Mutating a helical minibinder against a bacterial nuclease

The target is a nuclease from a Gammaproteobacteria bacterium, or possibly one domain of it: MLAKSIYKIEAVKNIYSGDDLILLLDLGHDGLYRLTRCRLVGVDAPSTFNNDNEEAINLKNFVSKALNSSSDAYVEVSSYLNNSWLVTLYTKDKETQAYISLNQVLINNGYVFNKRPR

The starting binder has 71 residues: SKAFKARFKELTGKMATLRGKQIGLMVEGKEKSPRYLKLEKDFLAAEAKLNDFLEKNQEKYYEEEEREANQ

The two are predicted to dock like this:
Amino acid sequence: MLAKSIYKIEAVKNIYSGDDLILLLDLGHDGLYRLTRCRLVGVDAPSTFNNDNEEAINLKNFVSKALNSSSDAYVEVSSYLNNSWLVTLYTKDKETQAYISLNQVLINNGYVFNKRPR
Amino acid sequence: SKAFKARFKELTGKMATLRGKQIGLMVEGKEKSPRYLKLEKDFLAAEAKLNDFLEKNQEKYYEEEEREANQ
Repeated sequence: MLAKSIYKIEAVKNIYSGDDLILLLDLGHDGLYRLTRCRLVGVDAPSTFNNDNEEAINLKNFVSKALNSSSDAYVEVSSYLNNSWLVTLYTKDKETQAYISLNQVLINNGYVFNKRPR
Repeated sequence: SKAFKARFKELTGKMATLRGKQIGLMVEGKEKSPRYLKLEKDFLAAEAKLNDFLEKNQEKYYEEEEREANQ
């Protein structure tokens, strides 16, 4: 369950918010890729629907920069839901050479998923 | 609550660190090494602690995750 659901991110196609994006995933069969809507497990990012929400835009741009500046990033899938996959994003930190969770970066900055109705 | 978020951050952080190390080993083709296997054991233990915490503090969320896993 854990390691077998890890896919390389081939491209970032769209980012709608800090926790809602579309990724092109390499499924590990030469030439087989999947365009996948992904939601970040454990994370609750503010909506970018209203362009006046600077916090939401800044967070979206942070996630975009982190993924686009890294050629070495992976997703781990926790759930394969009908409309999206729940994932953890890992990028390689060039200074430490360690893979770090972007989900955890957002969680550490207070964007923790909570049970409040939306 | 603030206490919930602090503990959640701690538990998820431990899991993320362990998995990050495992991904590094997978990229190098070392997913059968003793180090990878130890990291997997430690990850599963950390995950169990998170799940226990969620069950005691966010039963609604845990029940939704459990229902999906059982389908």

The site on the target includes strand residues Y74, E76, Y90 and Y99, helix residues Q104, I107 and N108, and a loop running from V112 to P117. The binder has two helices and initially makes most of its contacts through the first. Every structure here, and every rise, fall or tie in rank, is a computational estimate rather than a measurement. Each variant is built on and compared with the baseline, the best design up to that point.

We begin with A16L, R19L, V27I and E64F together. Binder A16 rests on target Q104, R19 forms a salt bridge with target E76, V27 lies against target Y74 and Y99, and E64 has no consistent partner. The variant ranks far lower, and the complex can no longer be modelled with confidence. Losing the salt bridge or crowding position 16 could be responsible, but the mutations cannot be judged separately.

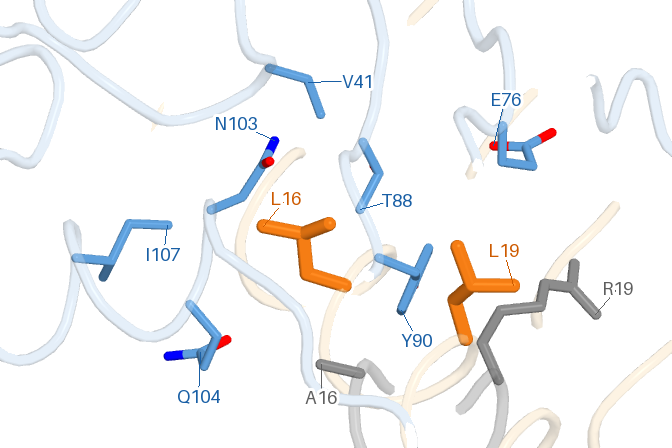
R19L and A16L near target E76, Y90 and Q104, with old side chains gray, new ones orange and target residues blue. Here and below, any dashes link polar atoms that lie close in one sampled model; the text counts only contacts that most of the models share.

L44I changes a second-helix residue that only grazes target L2. The rank is essentially unchanged, so L44 stays. The isoleucine makes no lasting contact, although binder F8 now reaches target F113. Swapping similar side chains at the fringe of the site probably matters little.

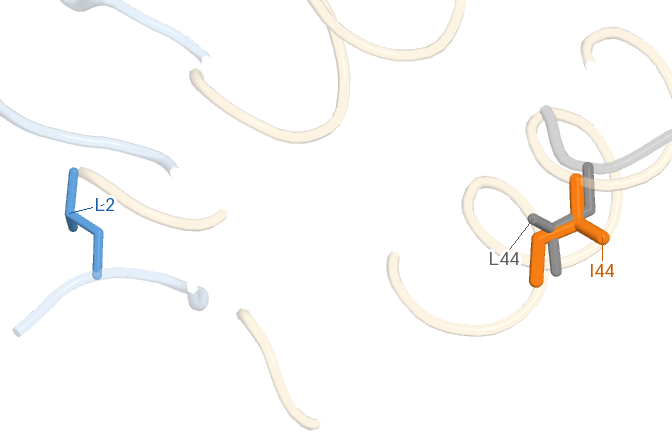
L44I beside target L2.

K9R alters a first-helix residue that lies against target I107 and N108 and hydrogen bonds through its backbone to target Q104. This variant is superior by the score and becomes the baseline. Arginine keeps the same partners, while binder F4 and F8 both gain contact with target F113. Its long chain and broad, polar tip may suit this partly polar patch and help seat the helix.

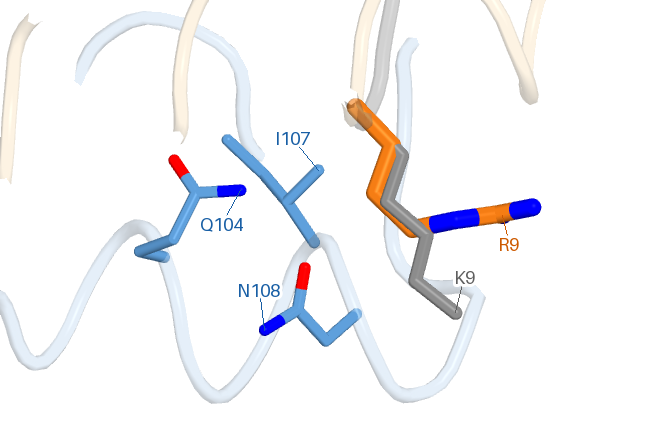
K9R with target Q104, I107 and N108.

Y61L replaces a second-helix tyrosine that leans on target F113 and hydrogen bonds to its backbone. The rank falls. Leucine merely brushes target K115, and binder F4 also loses F113. The likely cost is that leucine offers neither a ring nor a side-chain hydrogen bond.

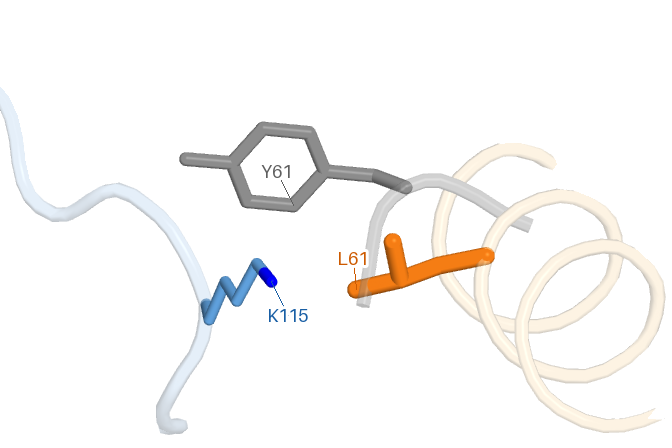
Y61L near target K115, with the old binder laid onto the new pose.

In V27T, the mutated valine is the one against target Y74 and Y99. The result is inferior by the score. Threonine still touches both rings, though binder F4 parts from target F113. The two side chains have nearly the same shape, which suggests that a hydroxyl suits this aromatic surface less well than a methyl.

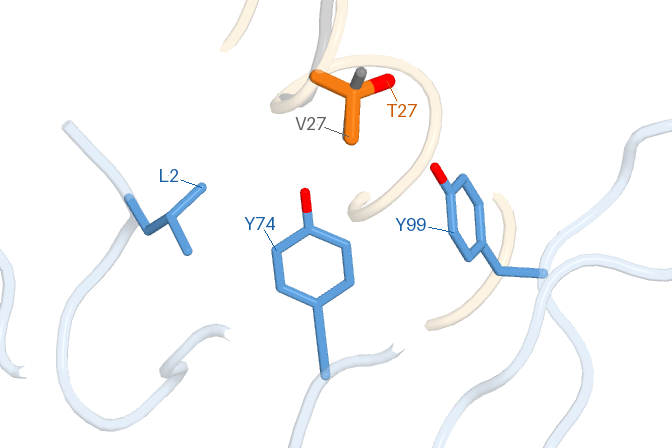
V27T with target L2, Y74 and Y99.

R9Q returns to the arginine over target Q104, I107 and N108. It ranks lower. Glutamine keeps the backbone bond to Q104 and adds a hydrogen bond to the backbone of I107, but no longer rests on N108. Arginine's reach or charge seems to be worth more than the extra bond.

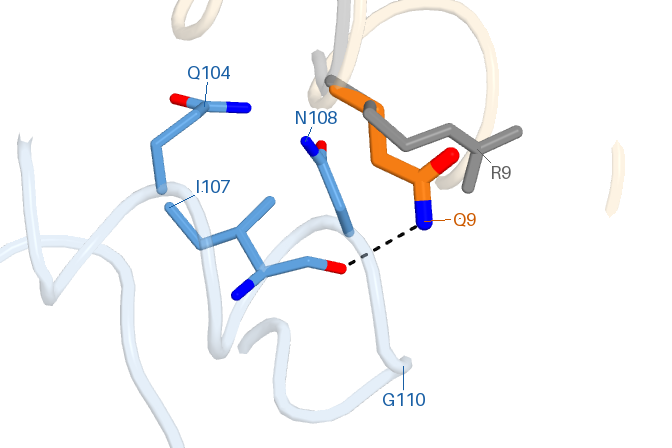
R9Q among target Q104, I107, N108 and G110.

Binder T12 hydrogen bonds to target Q104, and the next variant is T12K. By the score, it is inferior. Lysine only skims target V41, Q104 and I107, while binder F8 loses target G42, and both F4 and F8 lose target F113. A hydrogen bond has apparently been given up with no useful packing in return.

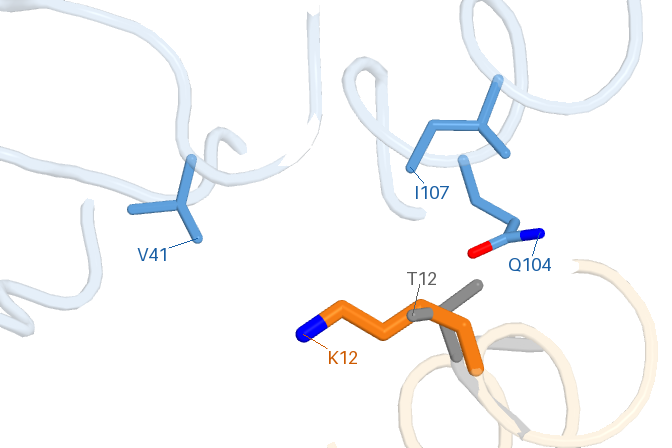
T12K near target V41, Q104 and I107.

V27P, F43Y, Y61H and Y62W arrive together. Binder V27 sits on target Y74 and Y99, F43 grazes target E76, Y61 bonds to the backbone of target F113, and Y62 spreads over target F113 and K115 through P117. The combination ranks lower. Proline hardly reaches the tyrosines, Y43 still just grazes E76, H61 moves to target N114, and W62 keeps K115 through P117 but loses F113. Proline tends to disrupt helices, making it one suspect, though the weakened hold on F113 is another.

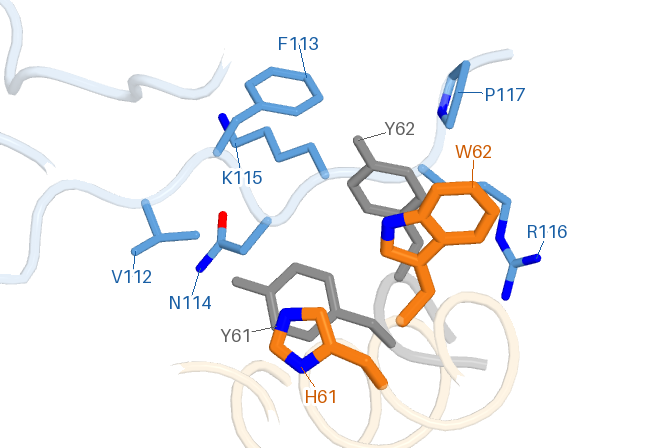
Y62W and Y61H along the target loop from V112 to P117.

E47K reverses the charge of a second-helix residue with no regular target contact. It ranks higher, and K47 joins the baseline. The lysine has no regular partner either, so the contacts do not explain the gain. An effect on overall charge or on the binder's own helices is possible.

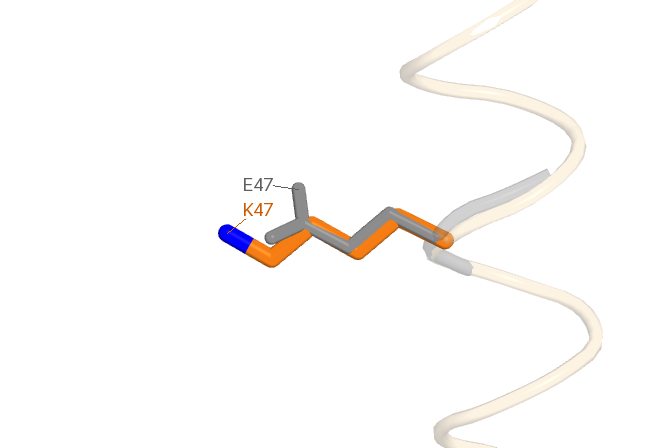
E47K, with no target residue close enough to be drawn.

Y62M replaces the tyrosine that now spans target F113 through P117. The rank drops sharply. Methionine makes only glancing contact with target R116, and the binder shifts: its F4 and Q58 leave target F113, and its E59 loses a salt bridge to R116. A broad ring probably braces this loop in a way that a thin, flexible chain cannot.

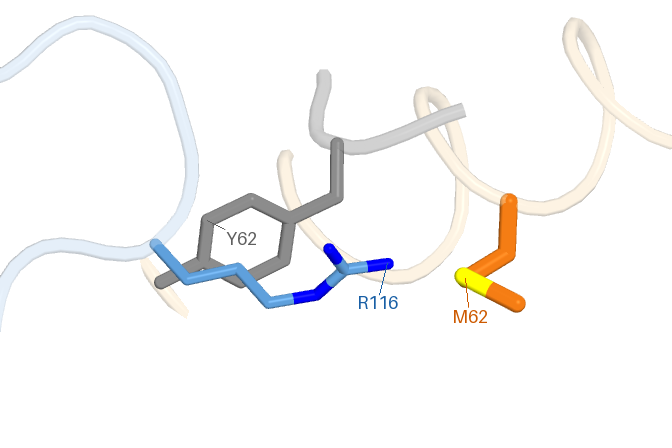
Y62M near target R116, with the old binder laid onto the new pose.

Next come K5L, R9F, R19K and I23V, all in the first helix. Binder K5 touches target V112, R9 covers target I107 and N108, R19 pairs with target E76, and I23 sits among target Y74, Y90 and Y99. This set is far inferior by the score. L5 moves to target F113, F9 keeps I107 and N108, K19 preserves the salt bridge, and the smaller V23 loses Y74. The backbone bonds from binder positions 9 and 13 to target Q104 disappear, as does binder Y61's bond to F113. These scattered losses suggest a poorly seated helix, with no single mutation clearly at fault.

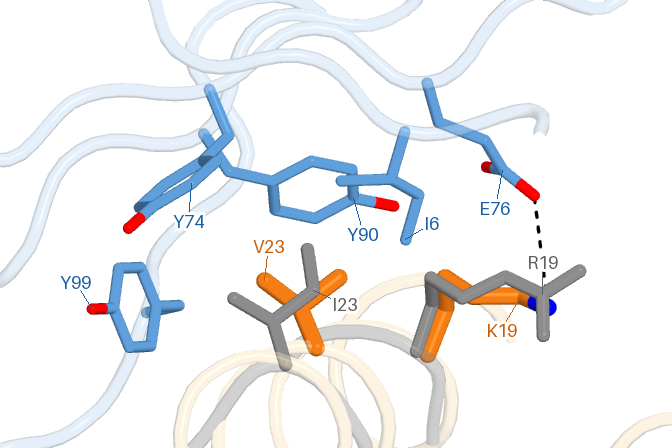
I23V and R19K with target I6, Y74, E76, Y90 and Y99.

E59Y changes the glutamate that forms a salt bridge with target R116. The variant ranks lower. Tyrosine settles against target F113, K115 and P117, but the binder shifts, its Q58 and Y62 lose contact with F113, and its Y61 loses the backbone bond there. The new ring may compete with its neighbors for the loop, besides removing a charge pair.

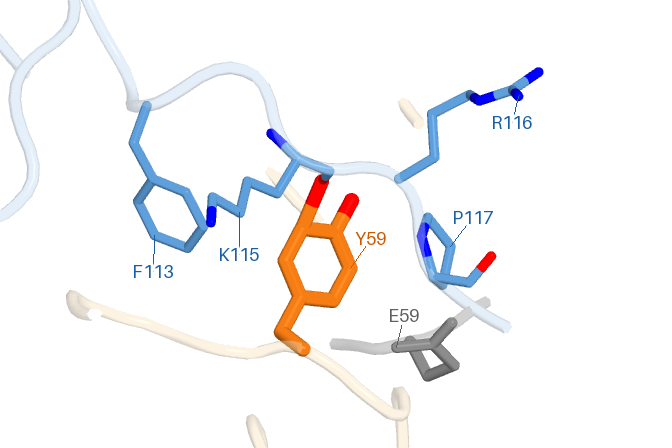
E59Y with target F113, K115, R116 and P117.

Another variant combines R19F, E40D, Y62I and E66D. Binder R19 pairs with target E76, E40 has no regular contact, Y62 covers the target loop, and E66 pairs with target R116. It ranks much lower. F19 touches target K4, I6, E76 and Y90 without a salt bridge, and I62 retains only R116. D40 and D66 form new salt bridges to target K4 and R118, respectively. The loss of the ring at 62 echoes Y62M and may contribute, although it is not isolated here.

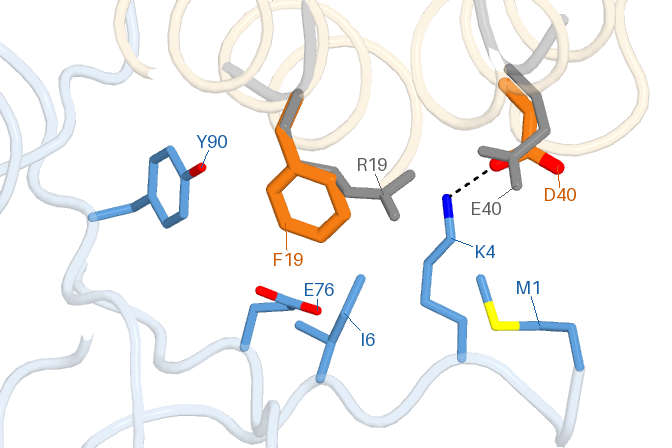
R19F and E40D near target K4, I6, E76 and Y90.

K5R, F8Y, K32S and Y61H are tried as a group. Binder K5 lies on target V112, F8 nestles among target G42, I107, V112 and F113, K32 is a loop residue with no regular partner, and Y61 bonds to the F113 backbone and touches target N114. The group is superior by the score, and all four enter the baseline. R5 and Y8 keep their predecessors' partners, and S32 stays clear of the target. H61 gives up N114 but holds F113 and its backbone bond, unlike in the earlier variant that included Y61H. The chemistry at the interface is largely conserved, and the contacts do not reveal which mutation helps.

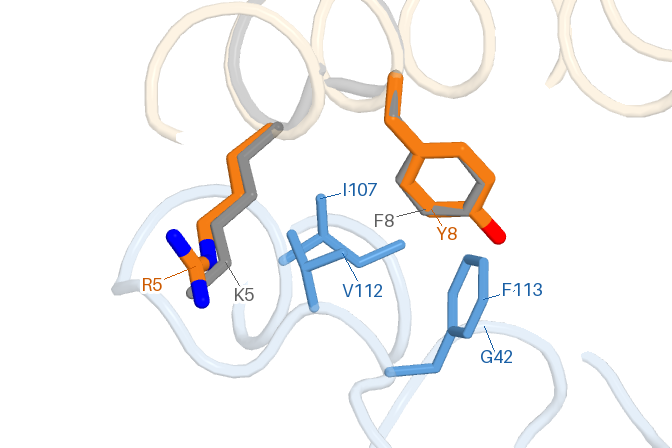
F8Y and K5R with target G42, I107, V112 and F113.

Y8T, E31M, H61Y and E65T follow. Binder Y8 fills the patch around target I107 and V112, E31 touches target L2, H61 bonds to the backbone of target F113, and E65 rests on target N114. The rank goes down. T8 and T65 make no lasting contact, M31 adds target A3, and Y61 bonds to N114 instead of F113. Binder R5 also loses V112, while F4 and Q58 lose F113. Removing the ring at 8 plausibly loosens this whole cluster, though the other mutations may share the blame.

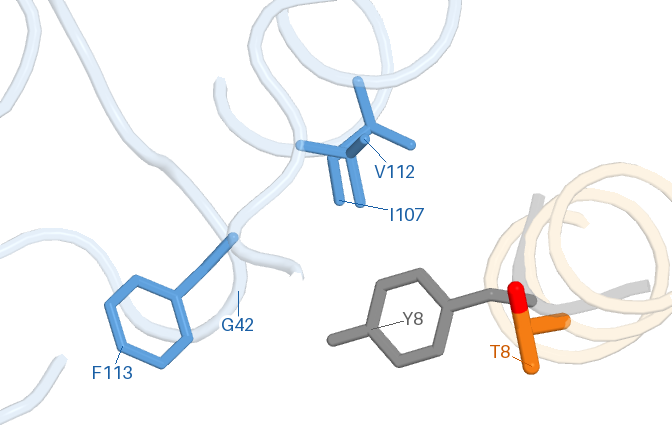
Y8T with target G42, I107, V112 and F113.

T12F revisits the threonine that hydrogen bonds to target Q104. It ranks about level with the baseline, and T12 is retained. Phenylalanine lies against target V41, N103, Q104 and I107, while binder R9 loses its backbone bond to Q104 and A16 loses touch with it. Unlike lysine, the ring seems to pack well enough to offset what it displaces.

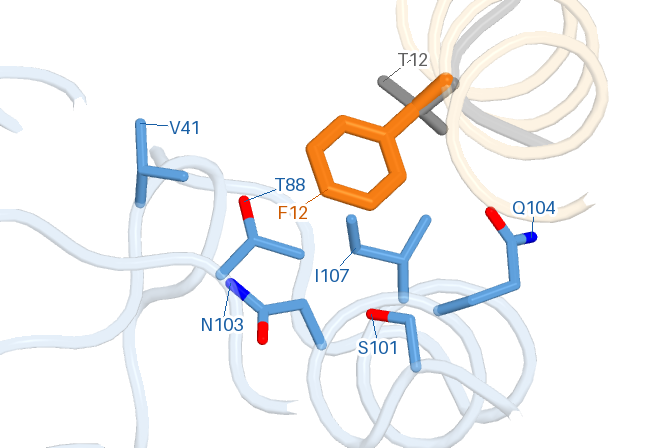
T12F among target V41, N103, Q104 and I107.

R5L, R9L, M26K and E59D make up another set. Binder R5 touches target V112, R9 engages target Q104, I107 and N108, M26 lies on target A3, I6 and Y74, and E59 pairs with target R116. By the score, the variant is far inferior. L5 only brushes V112 and target N114, L9 keeps just I107, and K26 scarcely reaches I6, while D59 preserves the salt bridge. Binder Y62 gains a hydrogen bond to the backbone of target K115, but Y8 loses target G42 and I107. Thinner packing along the first helix is the likely problem, though its source is not isolated.

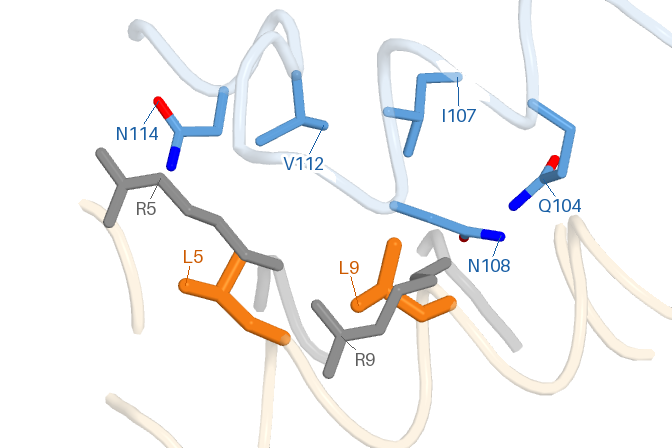
R9L and R5L with target Q104, I107, N108, V112 and N114.

The best design overall carries K5R, F8Y, K9R, K32S, E47K and Y61H. It ranks far higher than the starting binder, and its interface is predicted with confidence: SKAFRARYRELTGKMATLRGKQIGLMVEGKESSPRYLKLEKDFLAAKAKLNDFLEKNQEKHYEEEEREANQ

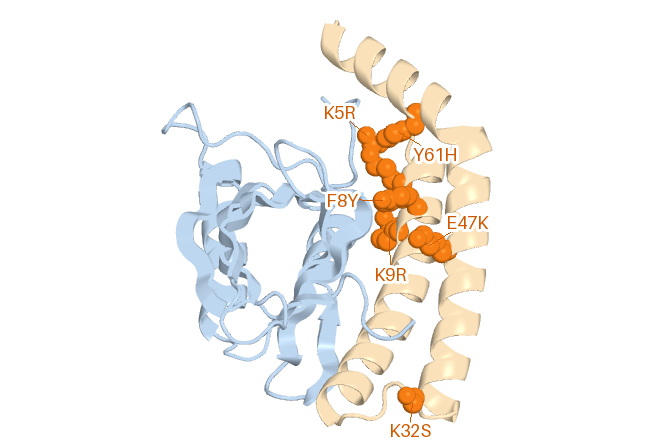
The whole final complex, with the target pale blue, the binder pale orange and side chains that differ from the start as orange spheres.

Along the binder's first helix, the predictions favor an aromatic ring at 8 against target G42, I107, V112 and F113, and arginine over lysine or glutamine at 9, beside target I107 and N108. At 12, either threonine's hydrogen bond to target Q104 or phenylalanine's packing serves, while lysine does not. The best design also keeps small residues at 13 and 16 next to Q104, a positive charge at 19 for target E76, and nonpolar side chains at 23, 26 and 27 on the target's tyrosines. Of these, only 27 was mutated alone, and valine is preferred to threonine.

On the second helix, the predictions favor a tyrosine at 62 across the target loop, a ring at 61 that can hydrogen bond to the backbone of target F113, and acidic residues at 59 and 66 facing target R116. Lysine at 47 is favored for reasons the contacts leave open. They argue against aliphatic replacements at 61 or 62, a tyrosine at 59, and combinations that strip packing from the first helix or loosen the binder's hold on target Q104 and F113.